# Fitting a nanobody to a MetA-pathway protein of phenol degradation

The surface covered by this nanobody consists of β-strands and neighboring loops, with a hydrophobic patch bordered by polar and often acidic side chains. It belongs to a gammaproteobacterial protein annotated as "MetA-pathway of phenol degradation", and the sequence may represent a single domain.

Target sequence: MRKTALYSAIVVAGVSVSSGALASEWKYTLGTDISSGDYGDSAETEIVSTPFTASYSPSDKWTFKASMPFVQIEGPGGVVPGGDGGVVVGRGNGNGLGNGGQQTQETEIYSESGLGDLWLTGTYSLEPVAERWFFDLSAKYKVPTADEEKGLGTGEADYSLQAEVFTVAGNFTPFATVARKFKGDLPESEIKDVWYMSVGSGYTLTENNSVGLSLDYQQATTDTSDPSTELFGYFNHKLNNQWSAMAYAYMGLADGSPDQGFGFQLSYRPGN

Starting nanobody: EVQLVESGGGLVQAGGSLRLSCVASGIGASLEFMAWYRQPPGNERDWVATIYKSFTNYADSVKGRFTVSRDNAKNTLYLQMNSLEPEDTATYYCWDAFLNIWGQGTLVTVSS

Computed backbone of the complex, before any changes:
């Protein structure tokens, strides 16, 4: 069994289209993401991720983020949170990679929890092109802080380079993202560097409410896994100039994706 | 509801200057992505200037003469118009791009 899955909801929700706001140098986000999927096996793996993110924008051109999740995972093993908000699927009979999930024959369900990997992101916003095209370039780095022995992370550092573009057309805010992700290798399987792509659009319903939809794709992270394709939808609500909330859901369109997931985020911008 | 209200229009001699204001009111106003448009008499609405964060961009016809700026403390967008020409005669509108809302406009008439 081979699967690659994405924590795409966390990335999309925090970064480009939902905010539209600036002014505050700091933004704090507390979220929760609940996902389940068999990843090509018969038994489900459930992952609950509760990230806390601090974002610092010293200027209109630069944004830096640090994100640390608390992760709870339950399943037959062979699925590990990792790689830019996704999972890495291995083979075996226990927690962690290197042992594929025997979900059809395993009677044991493993449950682990703990702090996940620390993610660091730097983003540079380019000058707009032709009045309406806005580009962001980002570098992301995964510090392997998660307890690898509990299967809460791969134990390897990852990094990625990302470009994102958006525009505004009436109430729509179309966007596209491309990233190259460089993943650390594991002793028992080779984790591949992959391309990630996303296309979608936000839609402004009212001054305080917006929705959005995206289609997300990532190449397989191993020779034994499948590419991930997900449909992602969100609803963003601005409570006031300091607080906003977001709810989202996603569903896998390919075997490399979770069957479904949903989550919530609450964001705070001090000093407004 | 967020509302945008323009002011500062009027009659001015060619070569003169005017400063337009667009005041945003209501919960949800951020002024992060704003633009000025103008509608000359009998014509369609034309883009004039855009401000996104601290980035600005201008139509070729106004570069060097017009300056867009923003005062976040006052929730106000400004358009400083210098070296005005009769061709600048129009109703000027501000636009919040993320909310897709427009002000009601302020008339600028530049006489010879």

All structures and changes in binding described here are computed predictions, unconfirmed by measurement. Numbering runs sequentially along each chain and follows no antibody scheme.

Of the binder's three complementarity-determining regions (CDRs), CDR1 reaches target Lys238 and the hydrophobic patch of Phe134, Phe166 and Val168. CDR2 extends from that patch to target Asp60, while CDR3 runs toward target Asn171 and Glu207. Each trial modifies the best design so far.

## CDR2 and the hydrophobic patch

Trial 1 makes p.Tyr52Phe, removing the hydroxyl from a binder ring that rests on target Phe134 and Phe166. Relative to the starting design, the substitution is predicted to strongly disfavor complex formation, and it is discarded. No reliable binding arrangement emerges. The hydroxyl may support the loop or suit the edge of the patch, but the ring's contacts do not explain so large a loss.

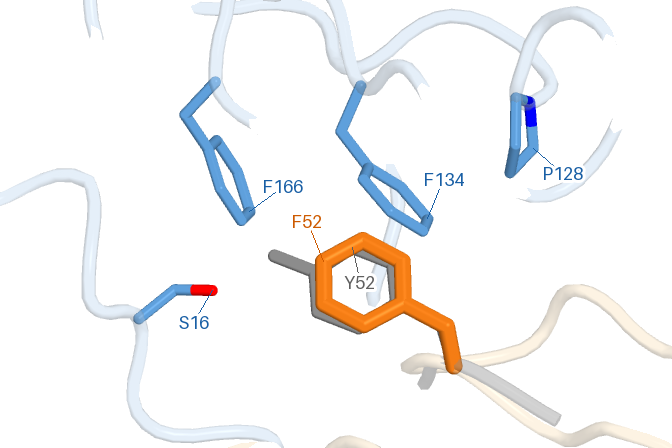
The p.Tyr52Phe site, with the old side chain in gray, the new one in orange, and target Ser16, Pro128, Phe134 and Phe166 in blue. The close-ups each come from a single predicted structure, whose polar contacts are dashed; the text follows the consensus of the predictions, so the two can differ.

Trial 2 makes p.Phe55Tyr, adding a hydroxyl to a binder ring that lies against target Lys61 and Ser125 through Pro128. The variant is predicted to bind more tightly and becomes the best design so far. Tyr55 keeps most of the packing and hydrogen-bonds to the target backbone at Ser125 and Glu127, while binder Asn57 gains a bond to target Glu131. The hydroxyl probably helps by satisfying exposed backbone groups.

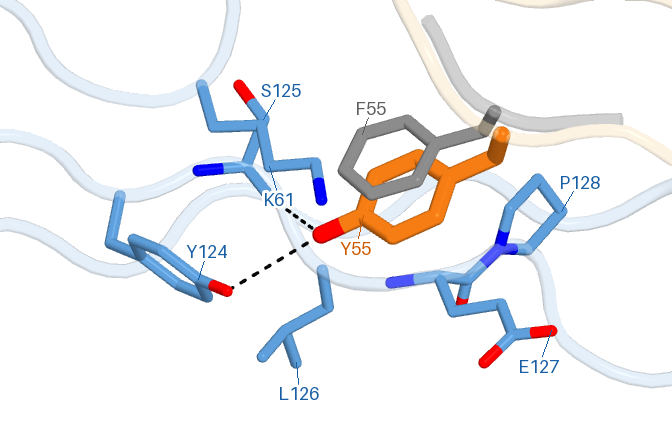
The p.Phe55Tyr site with target Lys61 and Tyr124 through Pro128.

Trial 3 introduces p.Ser54Gly, where the binder's serine hydrogen-bonds to target Asp60 through both side chain and backbone. This binder is expected to hold the target about as well as before, so serine stays. Gly54 only grazes target Asp60 and Lys61, but binder Lys53 trades its bond to the Asp60 backbone for one to target Ser125, and binder Ile27 gains packing. These adjustments may offset the loss.

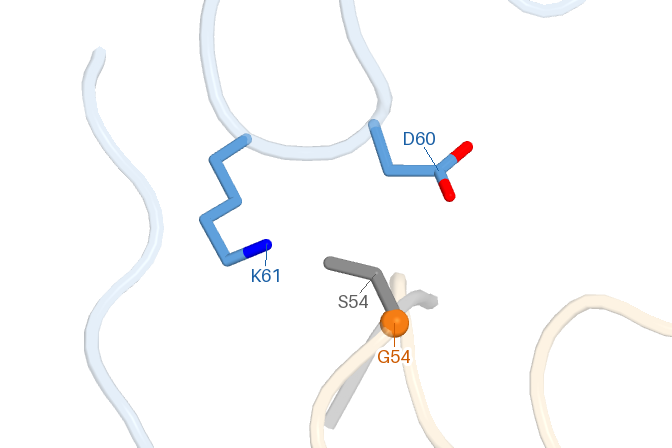
The p.Ser54Gly site with target Asp60 and Lys61.

## CDR1 and CDR2 at the polar borders

Trial 4 combines p.Gly28Ser, p.Ser54Gly and p.Asn57Ile. Binder Gly28 lies loosely near target Glu207, Asn208 and Lys238, while Ser54 bonds to target Asp60 and Asn57 to target Glu131. As modeled, the combination appears to enhance binding, and all three substitutions are carried forward.

Ser28 now hydrogen-bonds to target Asn208 and the Glu207 backbone, and its own backbone bonds to target Lys238. Ile57 lies against target Pro128 and Glu131, and Gly54 again releases target Asp60. Either the polar anchor or the nonpolar packing could account for the gain.

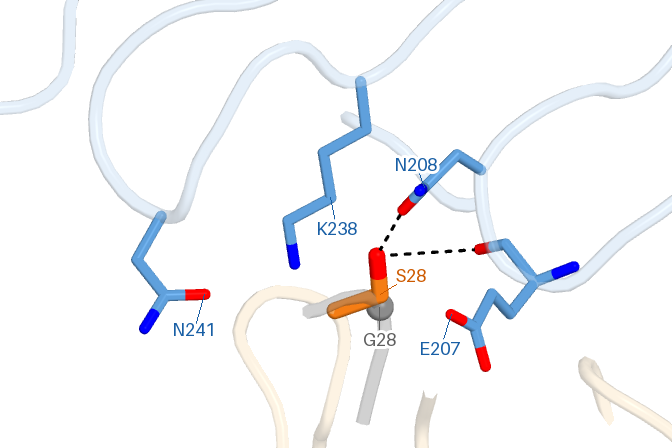
The p.Gly28Ser site with target Glu207, Asn208, Lys238 and Asn241.

Trial 5 combines p.Ser28Trp, p.Lys53Ser and p.Asn100His. Binder Ser28 makes the bonds just described, Lys53 touches target Asp60 and bonds to Ser125, and Asn100 touches target Gly170 and bonds to Asn171. Engineered into the best design so far, these substitutions greatly loosen predicted binding and are dropped. The variant cannot be placed on the target with confidence. Tryptophan may crowd a small polar site, although all three changes disturb hydrogen-bonding residues and none can be singled out.

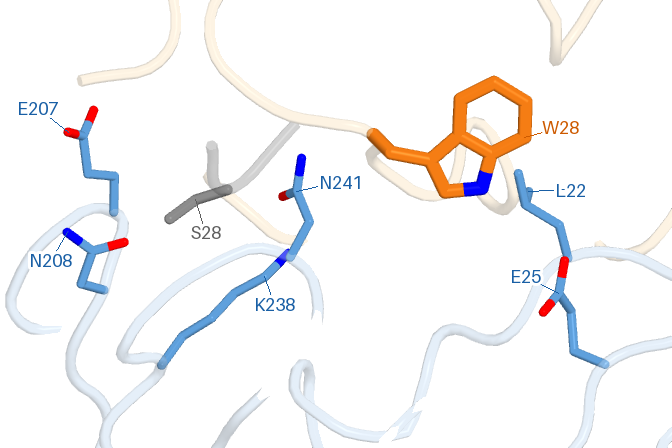
The p.Ser28Trp site, with the variant laid onto the earlier design's pose near target Glu207, Asn208, Lys238 and Asn241.

Trial 6 makes p.Ser28Gly and p.Gly54Ser, changing the binder serine that bonds around target Glu207 and the glycine that skims target Asp60. With this pair, the modeled binder appears to bind less tightly, so neither is kept. Gly28 loses the serine's bonds and binder Tyr55 loses one to target Tyr124, although the Ser54 backbone regains target Asp60. Since exchanging serine and glycine at position 54 matters little in trial 3, losing Ser28 is the likelier cause.

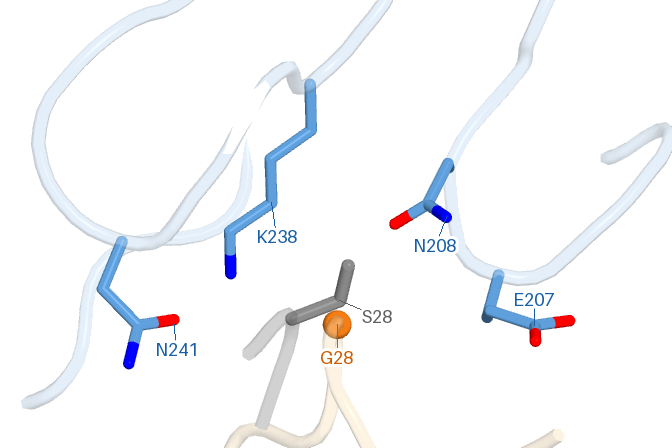
The p.Ser28Gly site with target Glu207, Asn208, Lys238 and Asn241.

## CDR3 over the strands

Trial 7 introduces p.Ala97Tyr, where the binder's methyl group scarcely reaches target Val168 and Gly170. Relative to the best design so far, the substitution is predicted to favor complex formation, and it is retained. Tyr97 covers target Phe134 and Val168 and hydrogen-bonds to the backbone of target Glu131. Tyrosine probably suits this position because its ring fills space over the hydrophobic patch while its hydroxyl reaches the polar border.

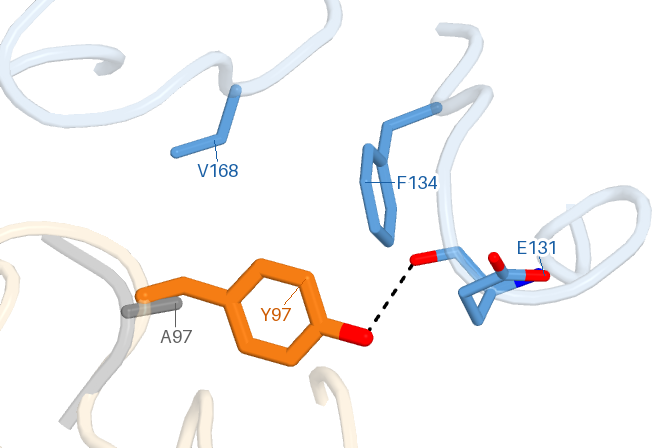
The p.Ala97Tyr site with target Glu131, Phe134 and Val168.

Trial 8 pairs p.Glu32Gly with p.Phe98Ala. Binder Glu32 now sits close to the similarly charged target Asp60, and Phe98 contacts target Val17 and Phe166. The variant is computed to bind more tightly, and both substitutions are kept. Gly32 only brushes target Gly20. Ala98 gives up target Phe166 but retains the Val17 contact and a backbone hydrogen bond to target Thr204. Relief of charge repulsion is a plausible reason, though a smaller residue beside binder Tyr97 could also help.

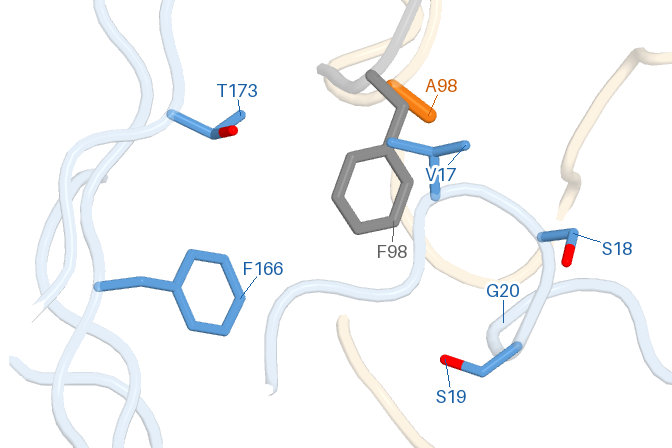
The p.Phe98Ala site with target Val17 through Gly20, Phe166 and Thr173.

## Around target Gly20 and Asp60

Trial 9 makes p.Gly32Asn at the binder glycine near target Gly20. This binder is predicted to bind much like the best design so far, and glycine stays. Asn32 makes only glancing contact with target Gly20 and Asp60, suggesting that a neutral side chain fits here without contributing much.

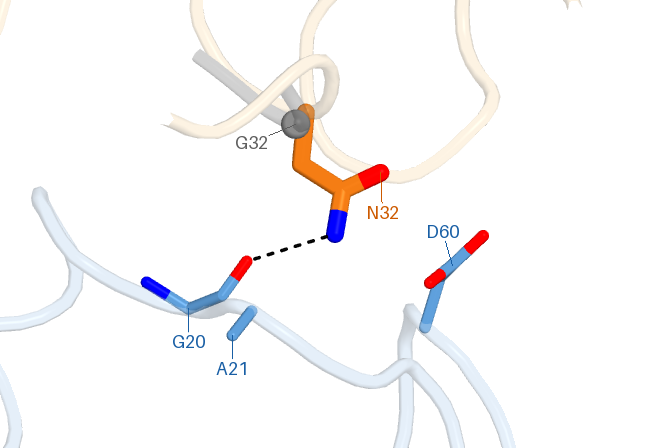
The p.Gly32Asn site with target Gly20, Ala21 and Asp60.

Trial 10 introduces p.Lys53Thr, where the binder's lysine rests against target Asp60 and Ser125. The modeled substitution appears to impair binding and is rejected. Thr53 touches the same residues, while binder Ile57 loses contact with target Ala130. The local contacts explain little, but removing a positive charge beside an aspartate may cost electrostatic attraction.

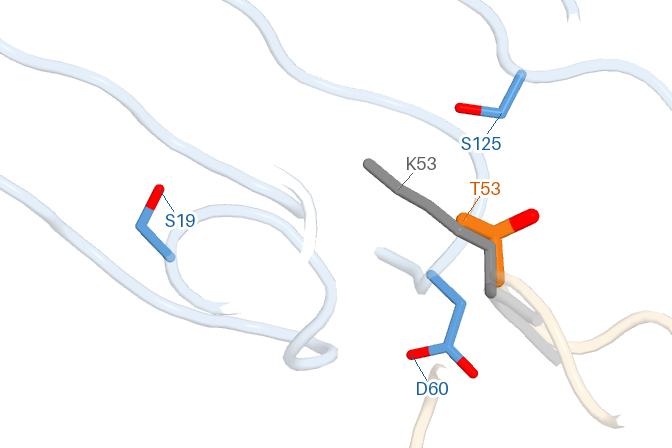
The p.Lys53Thr site with target Ser19, Asp60 and Ser125.

Trial 11 makes p.Ser30Glu at a binder serine on the fringe of target Val17, Gly20 and Ala21. Built into the best design so far, it roughly preserves predicted binding and is not adopted. Glu30 finds no lasting partner and probably faces solvent. Binder Ile57 again loses target Ala130, so that contact alone is unlikely to explain trial 10.

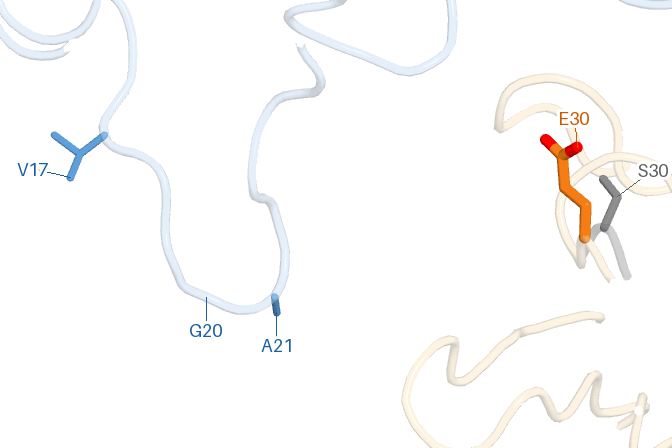
The p.Ser30Glu site with target Val17, Gly20 and Ala21.

## The central patch and its neighboring loops

Trial 12 combines p.Phe33His, p.Ile57Val and p.Ala98Glu. Binder Phe33 spans the hydrophobic patch, Ile57 touches target Glu127, Pro128 and Ala130, and Ala98 meets target Val17 and Thr204. With these substitutions, the binder is predicted to bind far less tightly, and they are discarded. No dependable complex is obtained. Placing histidine and a charged glutamate against nonpolar surfaces may be costly, and valine shortens the reach of position 57, but these effects cannot be separated.

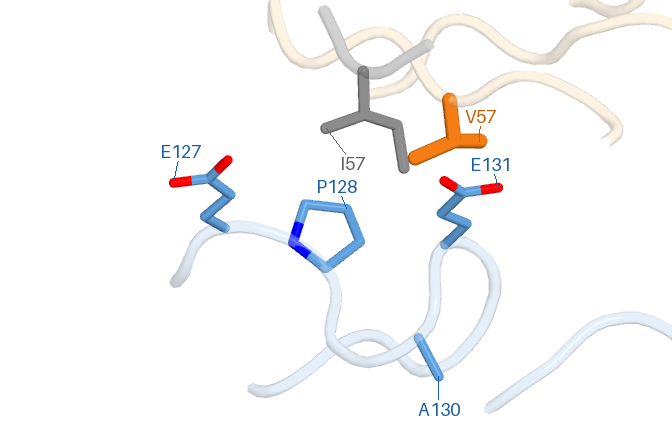
The p.Ile57Val site with target Glu127, Pro128, Ala130 and Glu131.

Trial 13 combines p.Tyr55Phe, p.Ile57Tyr and p.Leu99Tyr. Binder Tyr55 bonds to target Tyr124 and the Ser125 backbone, Ile57 lies along the target's Pro128 loop, and Leu99 touches target Glu207. Relative to the best design so far, the set is computed to strongly disfavor complex formation and is dropped. Its binding geometry is uncertain. Removing the hydroxyl reverses the gain of trial 2, and the two added rings may be too bulky for their sites.

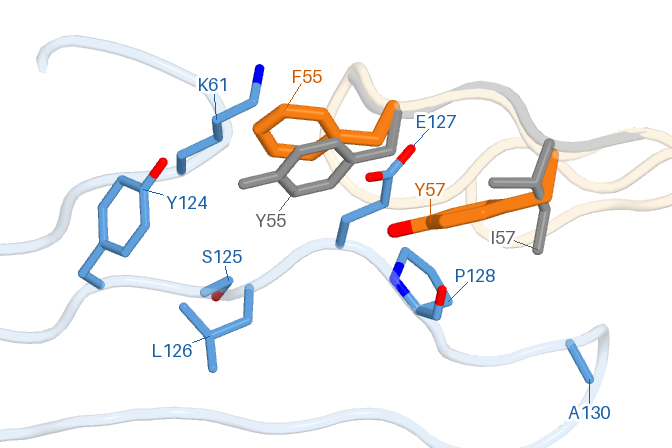
The p.Tyr55Phe and p.Ile57Tyr sites, with the variant laid onto the earlier design's pose near target Lys61, Tyr124 through Pro128, and Ala130.

Trial 14 introduces p.Gly54Trp, where the binder's glycine lightly contacts target Asp60 and Lys61. The variant is predicted to bind much more weakly, so glycine stays. No convincing placement on the target emerges. Because both glycine and serine are accommodated here, the large indole probably crowds the target loop or distorts CDR2.

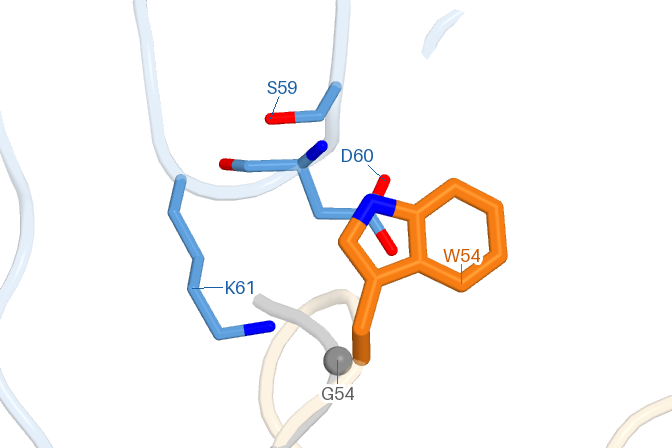
The p.Gly54Trp site, with the variant laid onto the earlier design's pose near target Ser59, Asp60 and Lys61.

Trial 15 pairs p.Leu31Val with p.Gly32Lys, at binder residues that just reach target Ala21 and Gly20, respectively. This binder is expected to bind about as tightly as the best design so far, and the pair is not retained. Val31 has no persistent target contact, while Lys32 hydrogen-bonds to the backbone of target Ala21. Such a peripheral bond may barely repay the cost of ordering a flexible lysine.

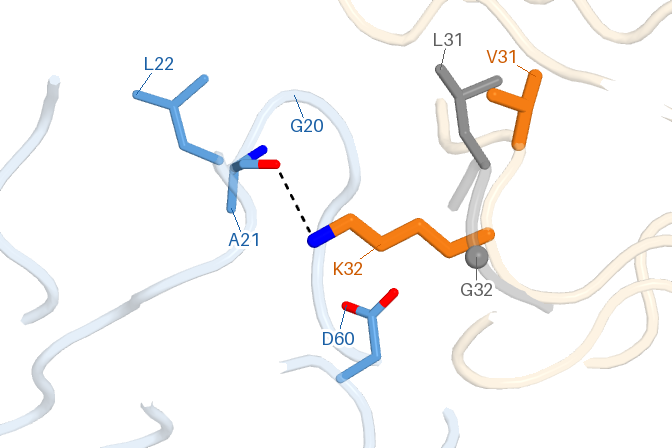
The p.Gly32Lys and p.Leu31Val sites with target Gly20, Ala21, Leu22 and Asp60.

## The whole interface

The best design overall comes from trial 8 and carries p.Gly28Ser, p.Glu32Gly, p.Ser54Gly, p.Phe55Tyr, p.Asn57Ile, p.Ala97Tyr and p.Phe98Ala. It is predicted to bind far better than the starting nanobody, through a confidently modeled interface.

Final nanobody: EVQLVESGGGLVQAGGSLRLSCVASGISASLGFMAWYRQPPGNERDWVATIYKGYTIYADSVKGRFTVSRDNAKNTLYLQMNSLEPEDTATYYCWDYALNIWGQGTLVTVSS

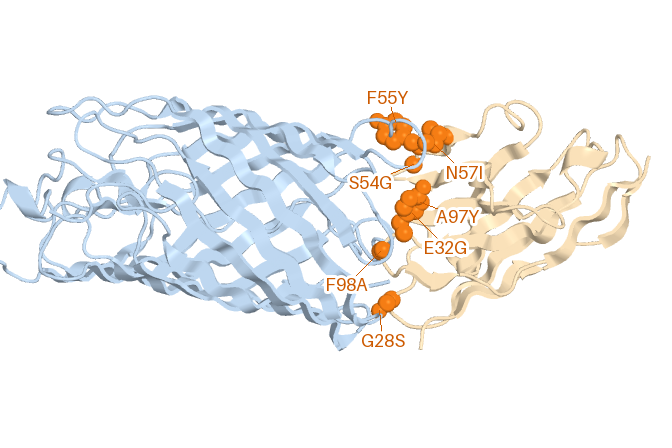
The final complex, with the target in pale blue, the binder in pale orange, and side chains that differ from the start as orange spheres.

The predictions favor aromatic residues at binder positions 33, 52 and 97 over target Phe134, Phe166 and Val168. Single substitutions support tyrosine over phenylalanine at 52 and 55, and over alanine at 97. At 55 and 97, it combines ring packing with a hydrogen bond to the target backbone.

Around this center, the predictions favor lysine at binder position 53 beside target Asp60, which also forms a salt bridge with binder Arg70. Support for binder Ile57, Ala98 and Ser28 comes only from combined substitutions, and Ser28 is not among the final model's main contacts. Binder Val2 and Leu99 hold target Glu207, and binder Asn100 bonds to target Asn171, though their individual contributions remain untested.

Binder positions 30 to 32 tolerate several side chains, with glycine, asparagine or lysine acceptable at 32. The predictions argue against stripping the hydroxyl from binder Tyr52 or Tyr55 and against bulk at 54. More tentatively, they discourage a negative charge at 32, a large ring at 28 or 57, and polar replacements facing the hydrophobic patch.